# Mutations in a minibinder against a bacterial VanZ-like domain-containing protein

Target sequence: MRVWIARLPVLLMSAGIVWVSNQSVTVPQPFSFADKLYHVLAYAVYGWTVLLALRTFPLASRQQVVLALSIGFLFAASDELHQAFVPGRTADLLDWVADAVGIACAVGLTIIRKEHACPK

Starting binder (70 residues): SRLERAKRKFLRLMTRLMRLHARLFRLARELGRGEPVGEQIAETFMQIRDTMAQMAPALAEWSDAIDDAQ

Folding the sequences together gives this model.
């Protein structure tokens, strides 16, 4: 039971991102680079949900890092590709770069926290 | 329990995040109809930003609670 609950956040975030990506309405940016900030933050959260779910598998720390980056980058790529088929939306490489930055930040901060923790 | 509080906090934030996105898209459609809702859109975007920023520590707290439960 507990194992499946720790996997719930990545499922919810995945569903939420897909739902948002399916909206055809254009949201005007309230300030410069607002769209890129949104992408970085959303995918940083997504990356943390992936890392949380990976905690439920018997994986070494290196495997968790590689899998989190792989899952995150591939999900972001598939989401950008999917947007090409949504009316009023376009696939944009710069959006994927922002997504990738968010994923990388989440993974990087997790590594830094592990290295500064006092392991016994 | 700590684990239950962490789960509840994340789910509350996730619910709020989805409600804010639904509001954001509704306001964007109203703007397309000519309604003067630009300030409400900006406010809603900033609330989304803040909610996402709170999700990061909520997920870290959940991860820590798993360690404590072992």
């Amino acid at each position: 039971m507990r194992v499946w609950i720790a996997r719930l956040p990545v499922l919810l975030m995945s569903a939420g991102i897909v739902w948002v990506s399916n909206q055809s309405v254009t949201v005007p940016q309230p300030f410069s680079f607002a769209d890129k900030l949104y992408h970085v933050l959303a995918y940083a959260v997504y990356g943390w949900t992936v890392l949380l779910a990976l905690r439920t598998f018997p994986l070494a720390s290196r495997q968790q890092v590689v899998l989190a980056l792989s899952i995150g980058f591939l999900f972001a790529a598939s989401d950008e590709l999917h947007q090409a088929f949504v009316p009023g939306r376009t696939a944009d490489l710069l959006d994927w770069v922002a997504d990738a930055v968010g994923i990388a930040c989440a993974v990087g901060l997790t590594i830094i926290r592990k290295e500064h923790a006092c392991p016994k | 329990s700590r684990l239950e509080r962490a789960k509840r906090k994340f789910l509350r934030l996730m619910t709020r995040l989805m409600r804010l996105h639904a509001r954001l898209f509704r306001l964007a459609r109203e703007l397309g109809r000519g309604e003067p809702v630009g300030e409400q859109i900006a406010e809603t975007f900033m609330q989304i930003r803040d909610t996402m920023a709170q999700m990061a520590p909520a997920l870290a707290e959940w991860s820590d609670a798993i360690d404590d439960a072992q």

The binder's two helices lie across a largely hydrophobic helical surface of the target, reaching its Gln23–Phe31 loop at one end and its Arg55 at the other. All structures and outcomes here are computational predictions rather than measurements. Every mutation is in the binder and is made on the running best, initially the starting design.

## 1. F45I

F45I comes out far behind in the prediction. In the starting design, Phe45 of helix 2 rests against target Pro30, Phe31, Ala34 and Tyr38, whereas the variant cannot be placed with confidence. Isoleucine is hydrophobic too, but its branched shape may be a poor substitute for a flat ring.

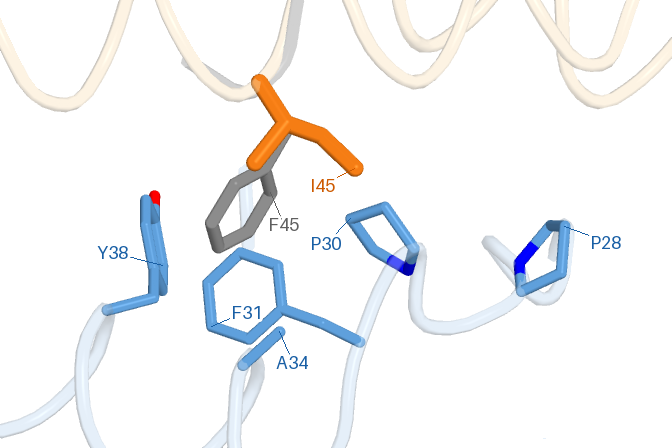
F45I overlaid on the earlier pose near target Pro30, Phe31, Ala34 and Tyr38, with the old side chain gray, the new one orange and target residues blue. Here and below, any dashes link polar atoms that lie close in one sampled model; some don't hold up in repeat predictions, and the text doesn't count them.

## 2. M55E

With M55E, the design is expected to be a much weaker binder. Met55 in helix 2 lies against target Val45, and glutamate leaves no reliable pose. Burying a charge against this nonpolar surface is probably costly.

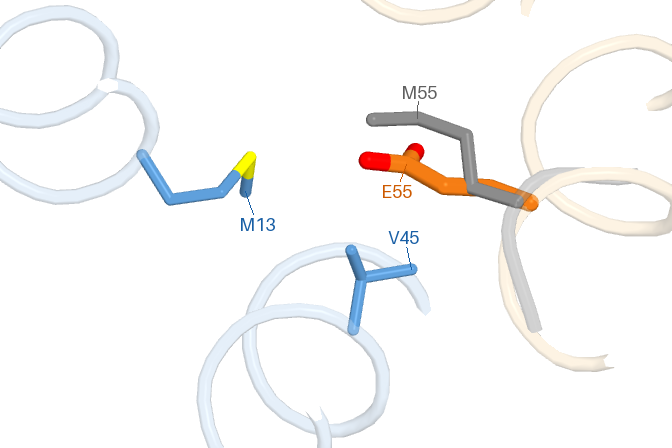
M55E overlaid on the earlier pose near target Met13 and Val45.

## 3. L11Y and W62Y

Together, L11Y and W62Y are predicted to be strongly deleterious. Leu11 in helix 1 only grazes target Leu8 and Leu12, while Trp62 in helix 2 covers target Ile5, Ala6, Pro9 and Leu52. The variant's placement is uncertain. Losing the broad tryptophan ring could be responsible, but neither mutation is tested alone.

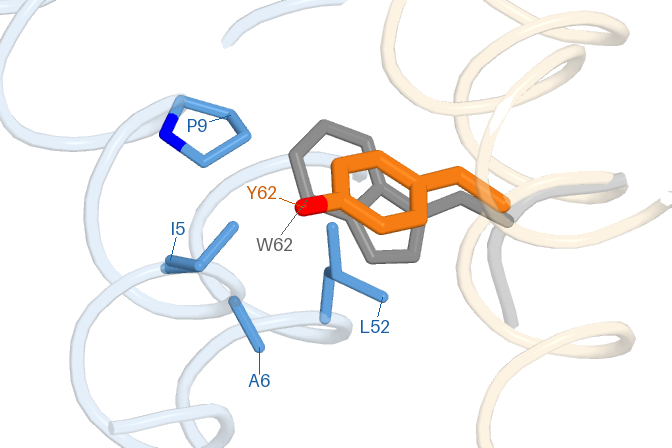
W62Y overlaid on the earlier pose near target Ile5, Ala6, Pro9 and Leu52.

## 4. M14W

M14W comes out ahead in the prediction and becomes the running best. Met14 in helix 1 touches target Leu12 and Met13. Tryptophan keeps the Leu12 contact and adds a hydrogen bond to that residue's backbone. This pairing of a nonpolar ring with an NH donor plausibly outweighs the lost contacts with target Met13 and between binder Met18 and target Trp19.

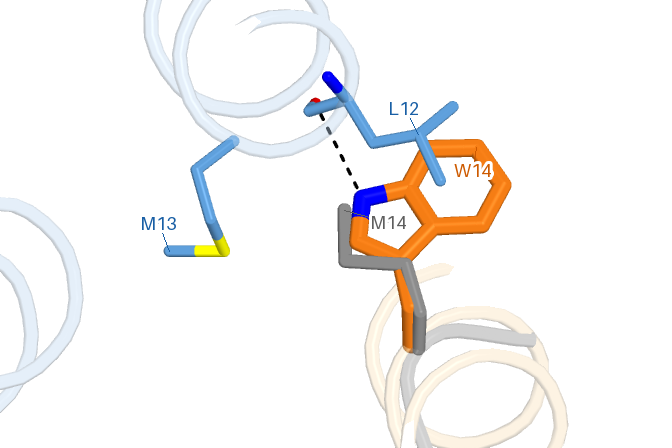
M14W beside target Leu12 and Met13.

## 5. R49F

R49F is predicted to be highly deleterious. Arg49 in helix 2 leans on target Leu37 and Leu41, and its replacement yields no dependable model of the complex. Phenylalanine would seem to suit two leucines, so the contacts do not explain the result.

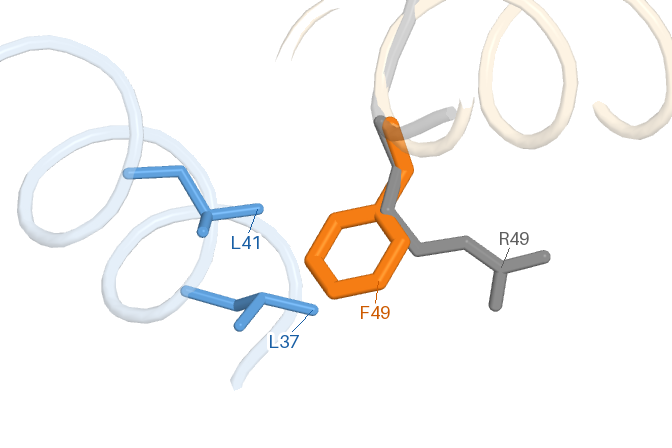
R49F overlaid on the earlier pose near target Leu37 and Leu41.

## 6. K7L

The K7L design falls well behind in the prediction. Lysine and leucine at this helix 1 position both meet target Ile5. Binder Leu3 even gains contact with target Arg2, and binder Phe10 with target Leu12 and Met13. Nothing in these contacts accounts for the decline.

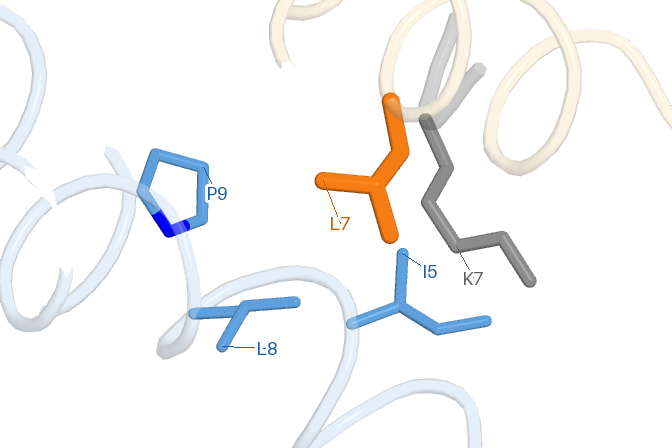
K7L beside target Ile5, Leu8 and Pro9.

## 7. G32E

G32E is predicted to be neutral and is not retained. Gly32 in helix 1 has no consistent target contact, and glutamate only brushes target Val25 and Thr26, while binder Ala28 gains contact with target Val25. A charge at this rim can probably stay exposed to solvent.

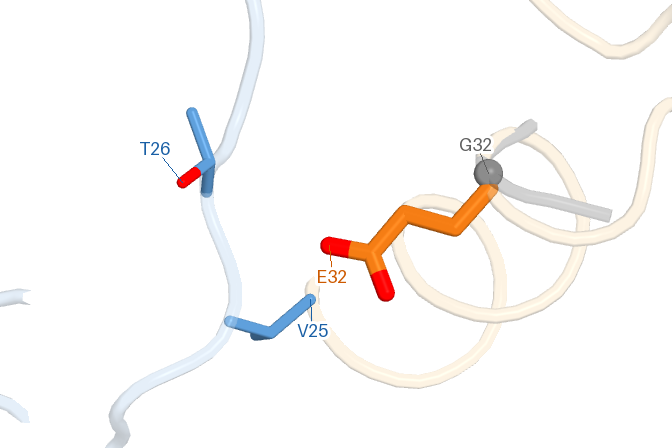
G32E beside target Val25 and Thr26.

## 8. L59Q

L59Q is expected to give a far weaker binder. Leu59 in helix 2 nestles among target Pro9, Trp48 and Thr49, but with glutamine the model finds no convincing arrangement. A polar amide may lack hydrogen-bond partners in this mostly nonpolar patch.

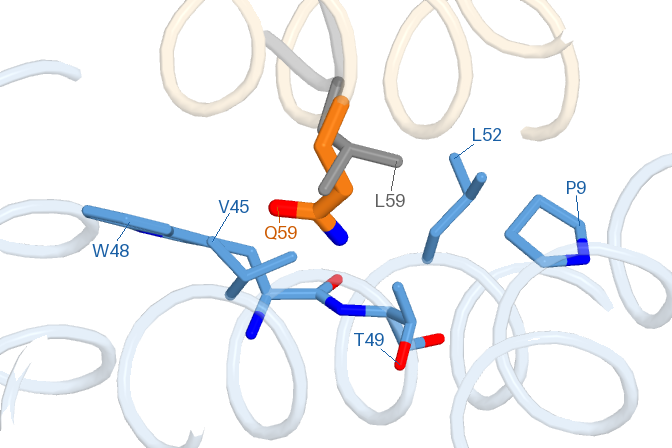
L59Q overlaid on the earlier pose near target Pro9, Trp48 and Thr49.

## 9. L24M

L24M comes out level in the prediction, so Leu24 stays. Both side chains reach from helix 1 to target Val27, suggesting that either hydrophobic shape serves. Binder Phe45 loses its contact with target Tyr38 at no apparent cost.

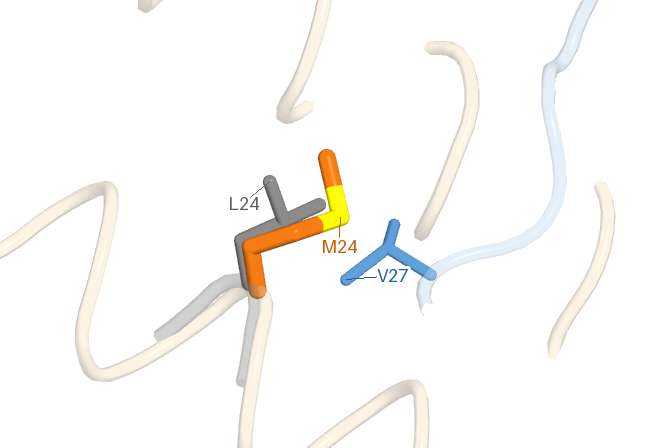
L24M beside target Val27.

## 10. F45Q and S63E

The combination of F45Q and S63E is expected to be a weaker binder. Gln45 trades the ring's contacts with target Pro30, Phe31, Ala34 and Tyr38 for a hydrogen bond to the backbone of target Pro28. In helix 2, Ser63 hydrogen-bonds to target Arg55, whereas Glu63 forms salt bridges with target Arg55, Arg113 and Lys114. Binder Ala28 and Ile66 also lose contact with target Val27 and Arg55, respectively. Lost packing may outweigh the new polar interactions, though the mutations' effects cannot be separated.

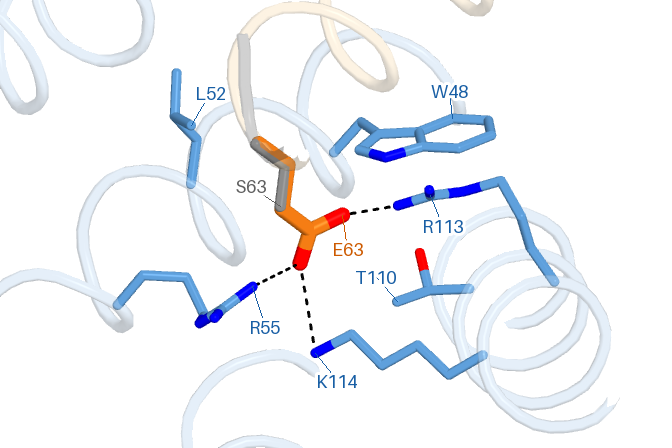
S63E beside target Arg55, Arg113 and Lys114.

## 11. R49F and S63E

R49F with S63E lands far behind in the prediction. Arg49 contacts target Leu37 and Leu41 and Ser63 bonds to target Arg55, but the double mutant has no trustworthy pose. R49F alone behaves similarly, so this shows only that Glu63 does not rescue it.

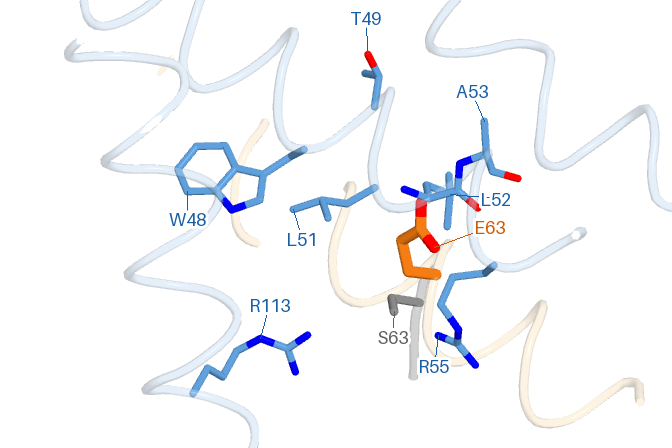
S63E overlaid on the earlier pose near target Trp48, Arg55 and Arg113.

## 12. F10Y and M55F

F10Y and M55F are jointly predicted to be very deleterious. Phe10 in helix 1 sits against target Pro9 and Thr49, and Met55 against target Val45. The variant is not docked reliably. Either the added hydroxyl or the rigid ring replacing methionine might disturb the fit.

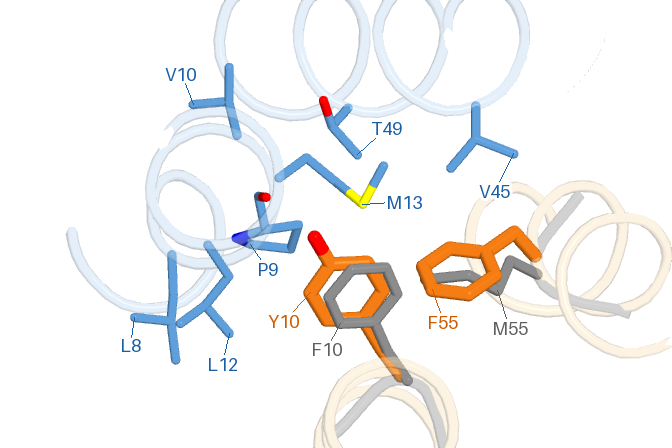
F10Y and M55F overlaid on the earlier pose near target Pro9, Val45 and Thr49.

## 13. R49F and A56L

R49F with A56L is predicted to be beneficial, and both join Trp14 in the running best. Phe49 keeps arginine's contacts with target Leu37 and Leu41 and adds target Phe31, Ala34 and Tyr38. Further along helix 2, Leu56 meets target Ala44 and Val45, whereas alanine touched target Trp48, which binder Ala60 now contacts. Binder Phe45 shifts from target Phe31 and Ala34 toward Val27, and binder Ala28 gains target Val25.

Since R49F alone fares poorly, Leu56 may seat the helix so that the ring can fit. Whether A56L would help by itself is untested.

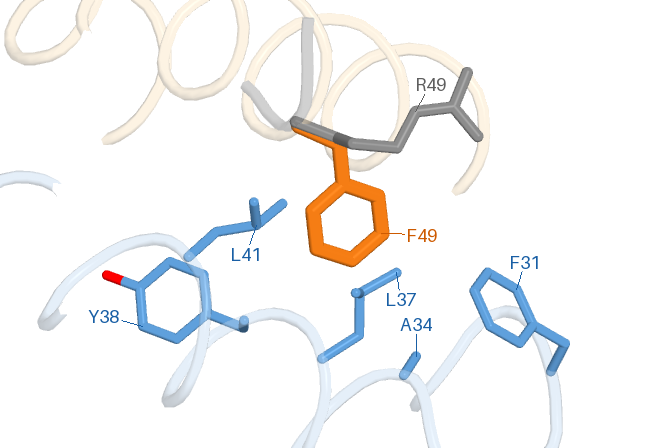
R49F beside target Phe31, Ala34, Leu37, Tyr38 and Leu41.

## 14. G32E

On the new running best, G32E again makes little difference to the prediction and is left out. Where glycine has no lasting contact, glutamate just skims target Val25 and Thr26, consistent with a peripheral position.

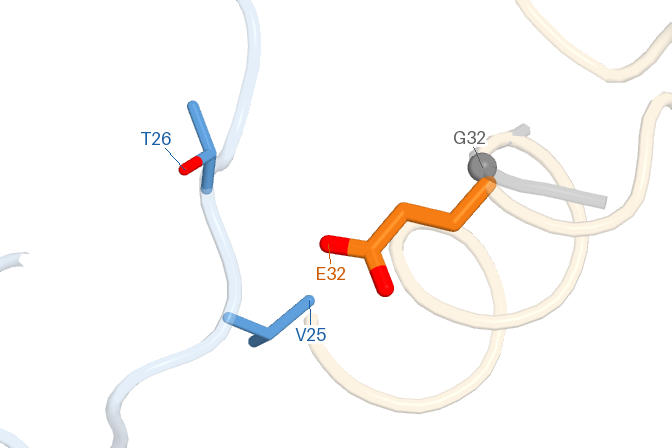
G32E near target Val25 and Thr26.

## 15. A58V

A58V is expected to bind about as well as the running best, which stands. Neither residue at this helix 2 position steadily touches the target. Binder Ser63 swaps a hydrogen bond to target Arg55 for one to target Trp48, and binder Phe25 and Ala28 lose target Val25, with little apparent net effect.

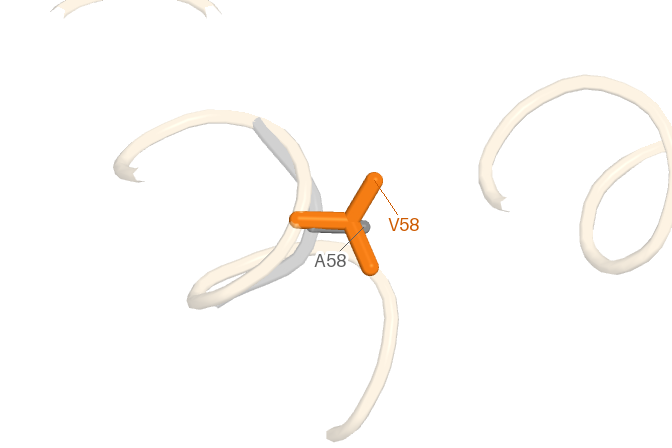
A58V, with no target residue near enough to be drawn.

## 16. F45H

F45H is predicted to be neutral and is not carried forward. Phe45 now touches target Val27 and Pro30, and histidine keeps only Pro30. Histidine may be tolerated because it preserves a flat ring, or because binder Phe49 now covers the patch that Phe45 held when isoleucine and glutamine were tried.

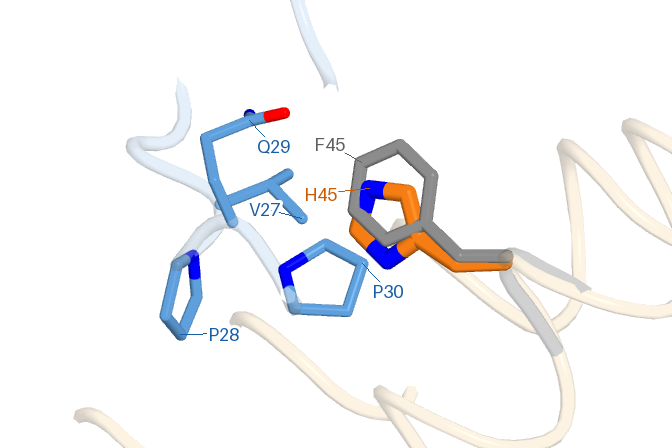
F45H beside target Val27 and Pro30.

## 17. F49H

F49H comes out far behind in the prediction. Phe49 spans target Phe31, Ala34, Leu37, Tyr38 and Leu41, whereas histidine merely grazes target Val18, suggesting a displaced binder. Binder Phe25 also loses target Val25, and binder Ala28 and Phe45 lose target Val27. The smaller, more polar ring probably cannot hold this hydrophobic patch.

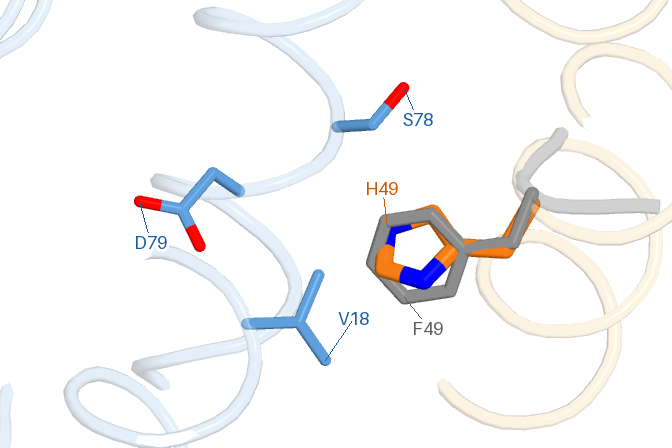
F49H near target Val18, Ser78 and Asp79, with the previous binder overlaid on the new pose.

## Best design and target preferences

The overall best carries M14W, R49F and A56L. It has a confidently modelled interface and is expected to be a stronger binder than the starting design.

Final sequence: SRLERAKRKFLRLWTRLMRLHARLFRLARELGRGEPVGEQIAETFMQIFDTMAQMLPALAEWSDAIDDAQ

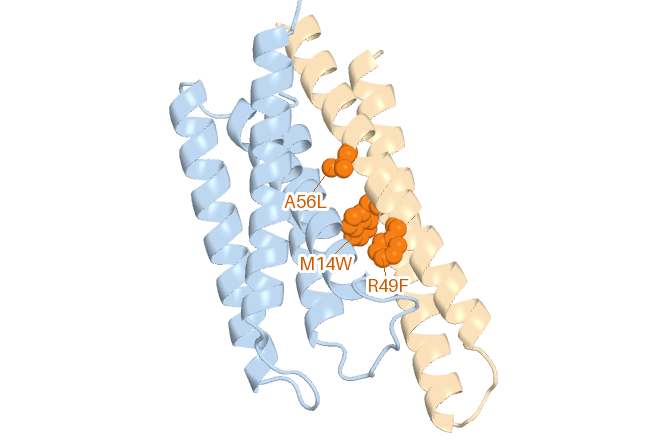
The final complex, with the target pale blue, the binder pale orange and side chains that differ from the start as orange spheres.

The predictions favor a hydrophobic binding face with well-fitting shapes. They support binder Trp14, which both packs and hydrogen-bonds at target Leu12, and binder Phe49 on the target's Phe31–Leu41 patch, provided binder Leu56 accompanies it. They also favor keeping nonpolar binder Met55 and Leu59 against target Val45 and Trp48, a ring at binder position 45 and, for unclear reasons, binder Lys7.

Binder Phe10 and Trp62 flank target Pro9 and seem worth keeping, although each is changed only alongside another mutation. Untested binder His21 and Phe25 cover target Trp19 and Val20, while binder Ser63, Asp64 and Asp67 supply polar partners for target Arg55 and Arg113.

Binder positions 24, 32 and 58 tolerate the substitutions tried. The predictions argue against polar or charged replacements in the hydrophobic center, and against assuming that extra contacts or salt bridges make a better design.